Designing a nanobody against Tritrichomonas foetus thioredoxin

The target is thioredoxin from Tritrichomonas foetus, a member of a family of small redox proteins. The nanobody is modelled against a site made of an exposed strand and its neighbouring loops and helices.

Target sequence: MNLDNFIDFNENKEKITEKIKSTNGLVVVDFMSPTCSDCRRLAAGLPSVVKAHPDVLFLAVDVSKVETARDDWDIQHIPDVRFYKGSAEHIATIVEGLANQVEEKIRELK

Starting nanobody: QVQLQESGGGLVQAGGSLRLSCAASGSGVSSYTLGWYRQAPGKEREFVAGITRRGYPKYADSVKGRFTISRDNDTVYLQMNSLKPEDTAVYYCAADTAIYTPRAEYVKYWGQGTQVTVSS

Predicted starting complex, target first:
């Protein structure tokens, strides 16, 4: 996996938002948990997507480690994948998706 | 390609109800999120509601508590209760990988639209 554009970023909303705003280009934030089977299914496919899109920043946020994340981000179902481009307002959300769907949306948003 | 066909629009008095339907067909449609957008005259097309293939719904704040989205396989429904004149718009069925895509230019597939008119 290309590790430069994939970061485990278990930070609070303020720090995640700062990272989004400071990144030139598309940012994909995966709100997940390692114990969620749908999250593991998404994670199994993500390495090929990360490698194919070195110009996209991927952040993984483990909601079991960031206790405030579900409330701060209004997350009710995981995986919750949000797409950002230069603003704190996300431009798409995929819930319970697969890696090919995430990649399809990346291609549409670039 | 995905094709979307809406039905159920019409004229209704304020406080009334309508139920919209949309039949989706085409390659890969079972894995898409289905949803509804609306466009009032002179306004941008805006998100109303979306629902994943497993039935997880999302609503715009302006319709929460009044509208209910539901799904039976590749048919999506929008039950619209307590309708207001502000709900008057052309309602478009949409198919997309994302449950929420506020900018309409990033939505993958559109239906032809069905008119909903709410009289005072």
């Amino acid at each position: 996996m290309n590790l430069d554009n994939f970061i485990d970023f278990n930070e609070n909303k303020e720090k995640i938002t700062e990272k989004i705003k400071s990144t030139n280009g598309l940012v994909v934030v995966d709100f997940m948990s390692p114990t969620c089977s749908d999250c593991r299914r998404l994670a199994a496919g993500l390495p090929s997507v990360v490698k194919a899109h070195p110009d996209v920043l991927f952040l993984a946020v483990d909601v079991s480690k960031v206790e405030t994340a579900r409330d701060d981000w209004d997350i009710q179902h995981i995986p919750d994948v949000r797409f950002y481009k230069g603003s704190a307002e996300h431009i798409a959300t995929i819930v319970e998706g697969l890696a090919n769907q995430v990649e399809e949306k990346i291609r549409e948003l670039k | 390609q995905v094709q979307l066909q809406e039905s159920g629009g019409g004229l209704v008095q304020a406080g009334g109800s309508l139920r919209l339907s949309c039949a989706a067909s085409g390659s890969g449609v079972s894995s898409y999120t289905l949803g509804w957008y609306r466009q009032a005259p002179g306004k941008e097309r805006e998100f109303v509601a979306g629902i994943t293939r497993r039935g997880y719904p999302k609503y715009a704040d302006s319709v929460k508590g009044r509208f209910t989205i539901s799904r039976d396989n590749d048919t999506v429904y929008l039950q619209m209760n307590s309708l207001k004149p502000e709900d008057t718009a052309v309602y478009y069925c949409a198919a997309d990988t994302a449950i929420y895509t506020p900018r309409a230019e990033y939505v993958k597939y559109w239906g032809q639209g069905t008119q909903v008119t709410v009289s005072s």

Numbering runs sequentially along each chain, without an antibody scheme. The target strand spans I91 to V95, flanked by H77, E96 and D38 on one side and a helix bearing Q101, E104, K105, E108 and L109 on the other. At the start, the binder's CDR3 loop meets this helix and forms backbone hydrogen bonds to target T93, while CDR2 reaches target D38, H77 and V95.

All structures and binding outcomes here are model predictions, and experiments might show something different. Each mutant is compared with the reference, the best design so far.

1. Problem: Binder T101, in CDR3, only grazes target I91, A92 and K105. What does T101E do? Solution: The mutant scores far below the reference, and no reliable pose emerges. There are no new contacts to interpret, but a longer, charged side chain may be hard to accommodate beside the target strand.

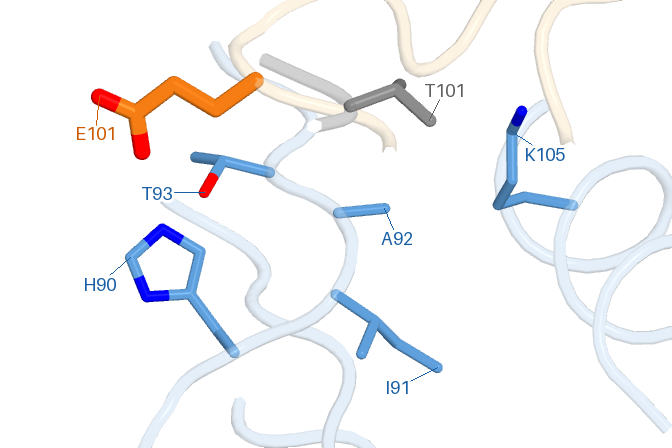
T101E laid onto the earlier pose near target H90, I91, A92, T93 and K105, with the old side chain gray, the new one orange and target residues blue. Each close-up shows one of several predicted models, with close polar atoms joined by dashes; the text goes by what most predictions agree on, which may be fewer bonds.

2. Problem: Binder P102, in CDR3, rests against target I91. How does P102S fare? Solution: It scores above the reference and is carried forward. S102 forms a backbone-to-backbone hydrogen bond with target I91. Proline lacks a backbone NH, so serine probably helps by supplying a donor that extends the pairing with the strand. Elsewhere, binder Y100 gains contact with target A92, and binder K64 forms a salt bridge with target D74, while binder S31 loses its bond to target Q101.

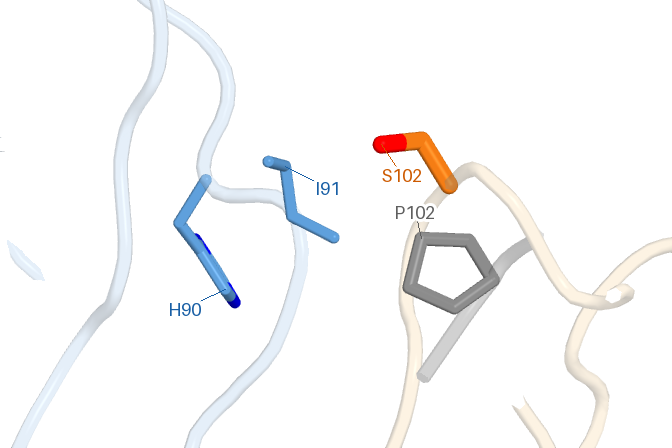
P102S beside target H90 and I91.

3. Problem: In CDR3, binder T97 lies against Q101 of the target helix. What follows from T97S? Solution: The mutant scores level with the reference, so threonine stays. Serine keeps the same contact, suggesting that threonine's extra methyl group contributes little.

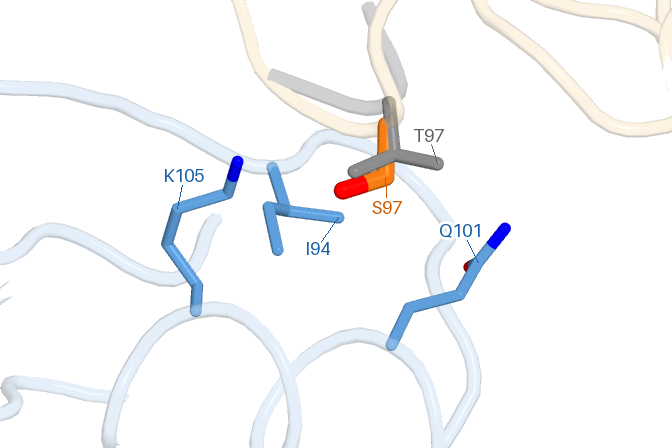
T97S with target I94, Q101 and K105.

4. Problem: Binder Y56, in CDR2, now sits against target H77 and E96. How does Y56L compare? Solution: It scores below the reference and is dropped. Leucine touches the same pair, and binder R54 gains contact with target E96. A purely aliphatic side chain is probably a poorer partner than tyrosine for these polar residues.

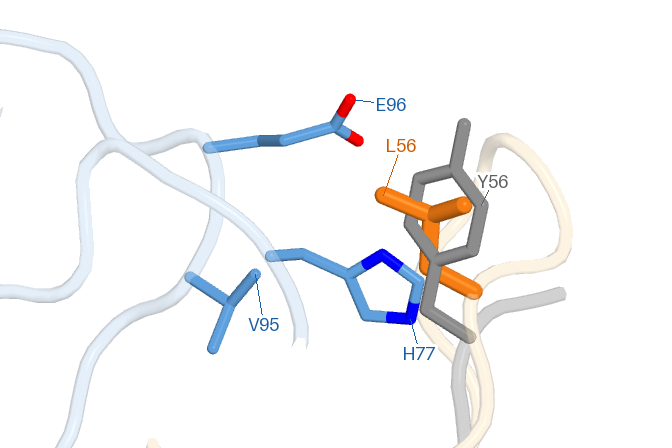
Y56L near target H77, V95 and E96.

5. Problem: With binder Y56 still against target H77 and E96, what does Y56S do? Solution: This mutant scores above the reference and replaces it. Serine hydrogen-bonds to both residues while staying in contact with H77. Target E96 also gains a hydrogen bond from binder T52 and contact with binder R54. A small hydroxyl side chain seems to satisfy this polar patch while letting its neighbours settle around it.

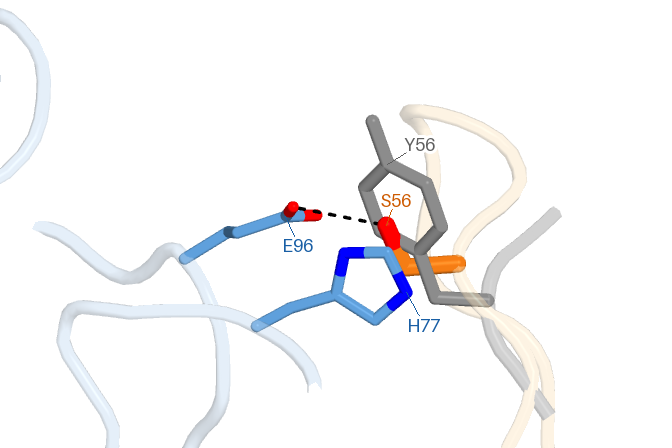
Y56S with target H77 and E96.

6. Problem: Binder T52, in CDR2, touches target V95 and hydrogen-bonds to target E96. What is the effect of T52L? Solution: The design scores far below the reference, and the nanobody cannot be placed with confidence. Leucine is larger and has no hydroxyl, so crowding, loss of the hydrogen bond or both could be responsible.

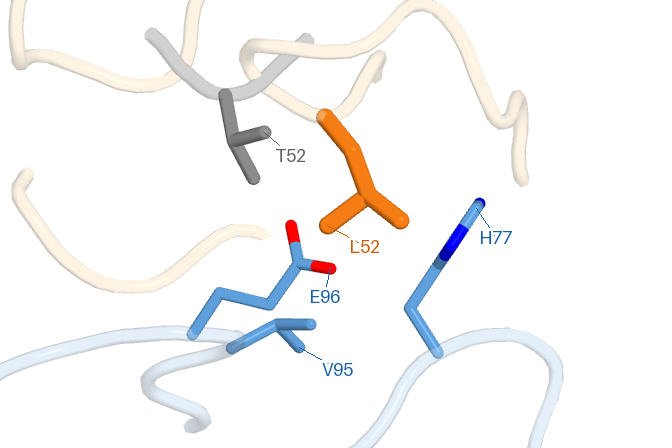
T52L near target H77, V95 and E96.

7. Problem: Binder T97 still contacts target Q101. How does T97S fare now that the binder carries S56? Solution: The two designs score about the same, and the reference stands. Serine retains the contact. Binder S31 regains its backbone hydrogen bond to target Q101, while binder A98 and I99 lose packing against target K105 and T93, respectively. These shifts may offset one another.

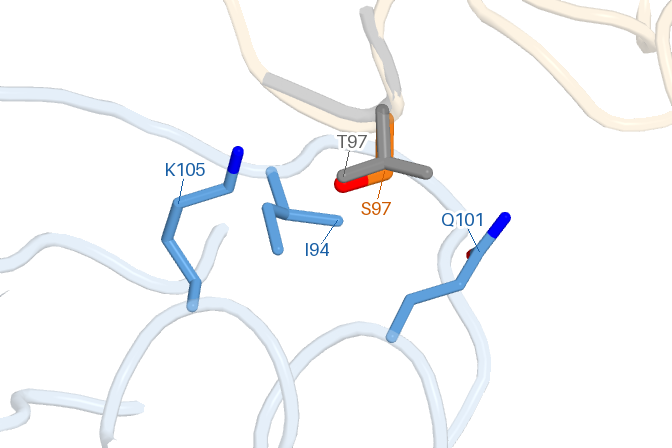
T97S beside target I94, Q101 and K105.

8. Problem: Binder R103, in CDR3, leans on target I91. What happens with R103P? Solution: It scores on a par with the reference and is not kept. Proline makes no consistent target contact, so the arginine's packing appears dispensable. Other contacts are traded: binder I99 and Y100 gain packing along the strand region, while binder K58 and A98 lose contacts.

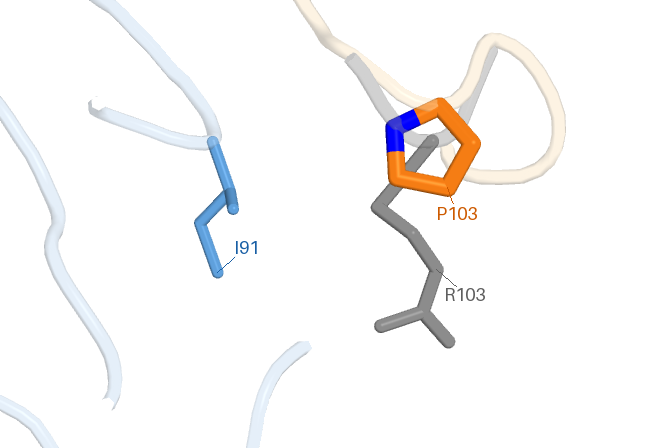
R103P with target I91.

9. Problem: Binder Y106, late in CDR3, lies against L109 of the target helix. What does Y106D do? Solution: The mutant scores about even with the reference, which is retained. Aspartate only brushes L109, suggesting that the aromatic contact brings little net benefit.

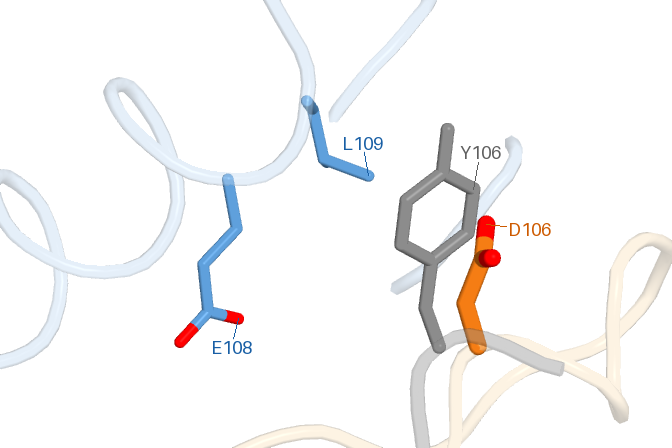
Y106D near target E108 and L109.

10. Problem: Starting from the same contact between binder Y106 and target L109, how does Y106H compare? Solution: It also scores level and is set aside. Histidine makes just a glancing contact with target E108. Again, the interface seems not to depend on packing against L109.

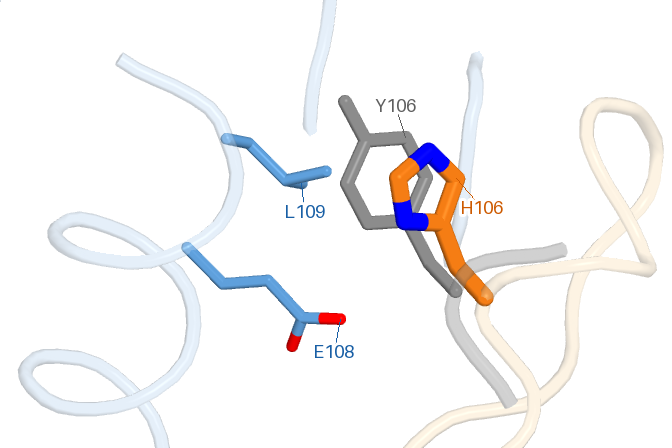
Y106H near target E108 and L109.

11. Problem: Binder S56 hydrogen-bonds to target H77 and E96. What follows from S56G? Solution: The result scores far below the reference. Glycine hardly reaches either residue, and both hydrogen bonds vanish; a new salt bridge from binder K58 to target D80 does not compensate. Serine's advantage therefore probably involves its hydroxyl as well as its size, although glycine may also loosen the loop.

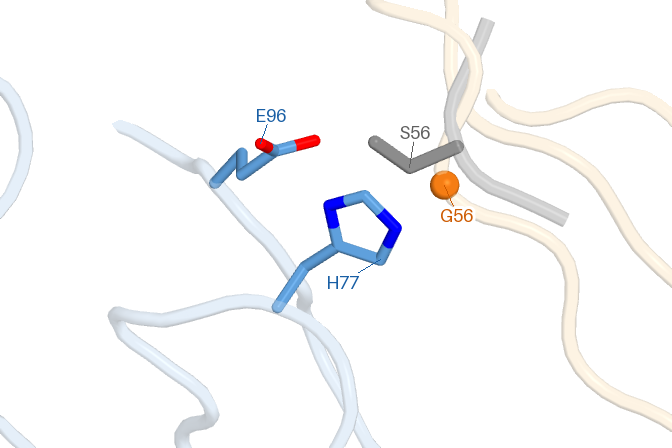
S56G with target H77 and E96.

12. Problem: Binder R53, in CDR2, makes only faint contact with target E96. What is the effect of R53Y? Solution: It scores much like the reference, so arginine stays. Tyrosine hydrogen-bonds to the backbone of E96, while binder I99 loses packing against target T93. The added bond may be too exposed to matter, or may be offset by that loss.

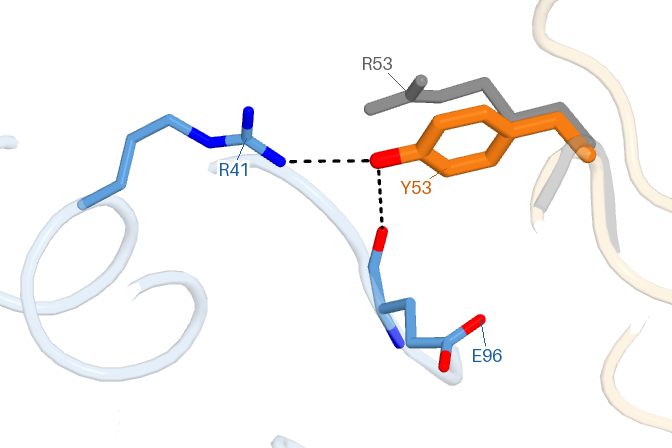
R53Y beside target R41 and E96.

13. Problem: Binder A98, in CDR3, nestles against target K105. How does A98R fare? Solution: This mutant scores far below the reference and yields no dependable pose. A likely explanation is that arginine brings both bulk and positive charge into a small space beside a lysine.

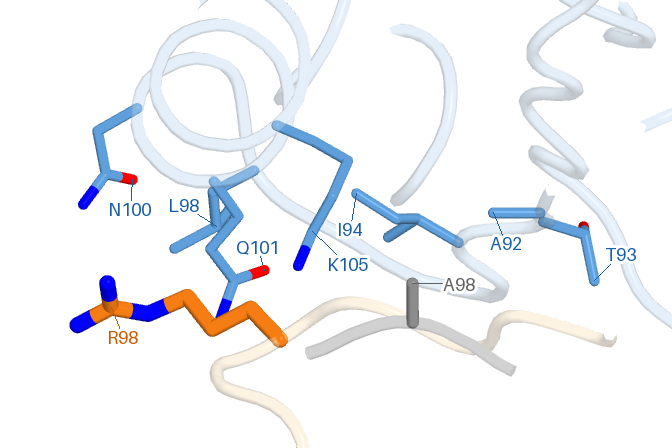
A98R laid onto the earlier pose among target A92, T93, I94, L98, N100, Q101 and K105.

14. Problem: Binder Y106 still rests on target L109. What happens with Y106S? Solution: The mutant scores above the reference and takes its place. S106 makes a hydrogen bond involving the backbone with target K105, and binder I99 and Y100 gain packing against target V95 and H90, respectively. A small, neutral residue may let CDR3 settle in a way that tyrosine, aspartate and histidine do not. The contacts explain this only partly, since R103P gives the same packing gains without benefit.

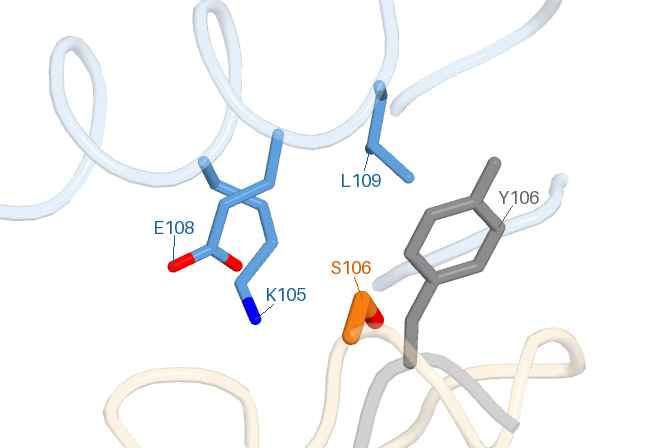
Y106S with target K105, E108 and L109.

15. Problem: Binder T101 now hydrogen-bonds to the backbone of target I91 and touches target A92. What does T101I do? Solution: It scores about the same as the reference and is not adopted. Isoleucine only skims target I91, A92 and K105, and binder S106 loses its bond to K105. Neither lost hydrogen bond seems essential. Set beside T101E, this suggests that the position accepts a neutral, branched side chain more readily than an acidic one.

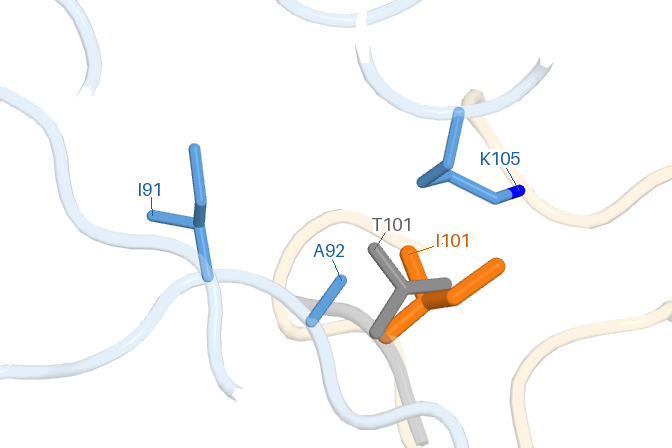
T101I near target I91, A92 and K105.

16. Problem: Binder T97 continues to touch target Q101. How does T97S compare in a binder carrying S106? Solution: Once more it scores level, and threonine remains. The Q101 contact survives while others shift, including loss of the backbone bond between binder Y100 and target T93. The methyl group appears unimportant in each background tested.

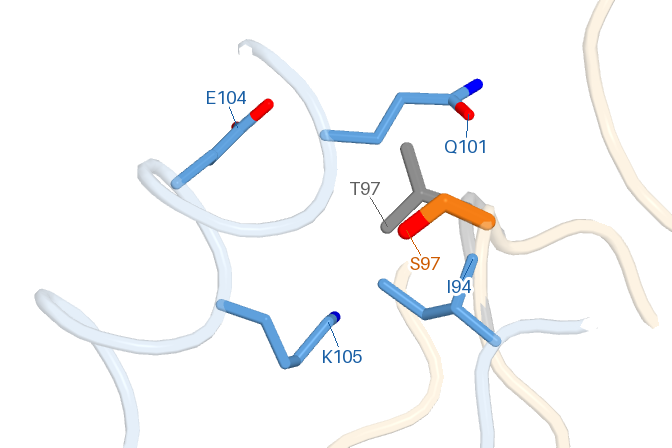
T97S with target I94, Q101, E104 and K105.

17. Problem: Binder T52 sits against target V95 and hydrogen-bonds to target E96. What follows from T52Y? Solution: The design scores far below the reference. Tyrosine lies across target T93, I94 and V95 and bonds to the T93 backbone, but the E96 bond is gone. Binder I99 and Y100 also lose packing against target V95 and T93, respectively. As with leucine, excess bulk and the missing E96 bond are plausible causes, and the ring may compete with CDR3 for the strand.

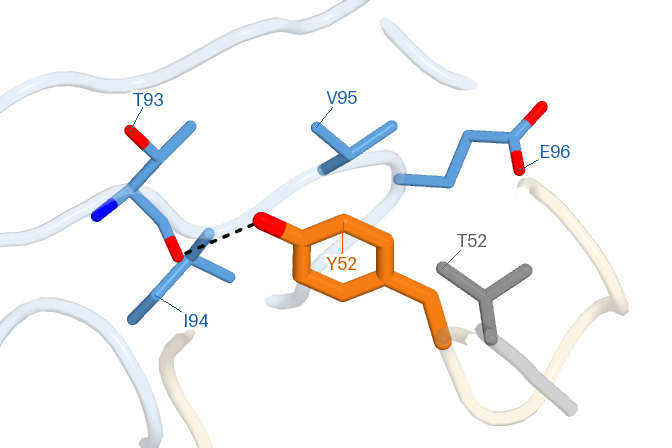
T52Y beside target T93, I94, V95 and E96.

18. Problem: Binder R54, in CDR2, forms a salt bridge with target D38, touches target E96 and lies near the like-charged target R41. How does R54Y fare? Solution: It scores below the reference and is dropped. Tyrosine keeps only the E96 contact. The salt bridge is probably worth more than relief from any repulsion by R41.

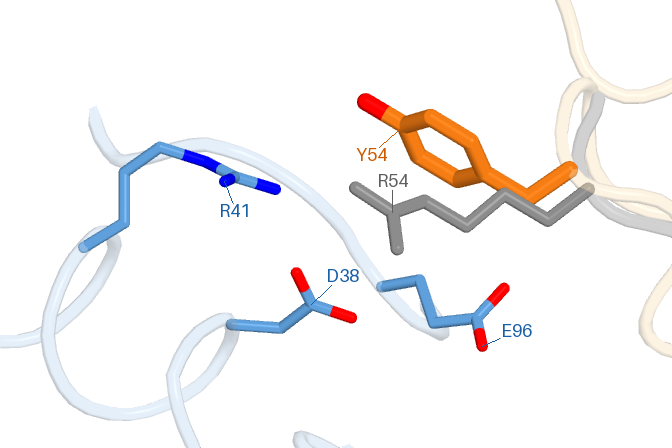
R54Y with target D38, R41 and E96.

The best design overall is mutant 14, carrying Y56S/P102S/Y106S. It scores far above the starting nanobody, and its interface is predicted with confidence.

Final nanobody: QVQLQESGGGLVQAGGSLRLSCAASGSGVSSYTLGWYRQAPGKEREFVAGITRRGSPKYADSVKGRFTISRDNDTVYLQMNSLKPEDTAVYYCAADTAIYTSRAESVKYWGQGTQVTVSS

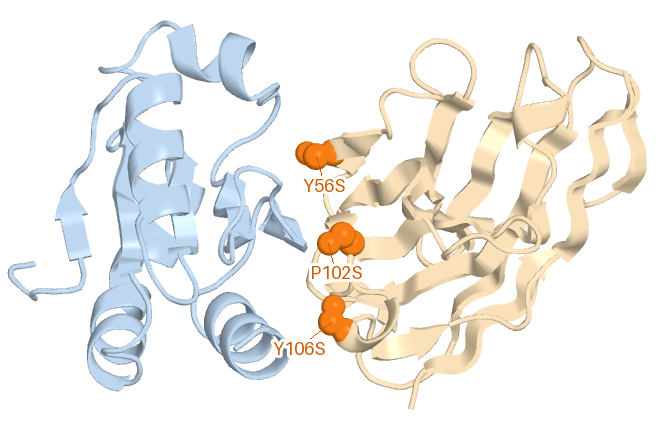
The final complex, with the target pale blue, the binder pale orange and the Y56S/P102S/Y106S side chains as orange spheres.

Against this target, the predictions favor a CDR3 that pairs with the exposed strand. Binder I99 and Y100 make backbone bonds to target T93 and provide hydrophobic packing, although neither is varied here. Serine at binder position 102 extends the pairing to target I91, probably because it offers the NH that proline lacks. Nearby, the predictions favor small alanine over arginine at 98, a neutral threonine or isoleucine over glutamate at 101, and serine at 106. Binder positions 97 and 103 tolerate the replacements tried.

In CDR2, the predictions favor compact hydroxyl side chains: T52 facing target V95 and E96, and S56 bridging target H77 and E96. They also favor keeping binder R54 opposite target D38, while binder position 53 accepts arginine or tyrosine. The changes to avoid in this loop are added bulk at 52, leucine or glycine at 56, and loss of the positive charge at 54.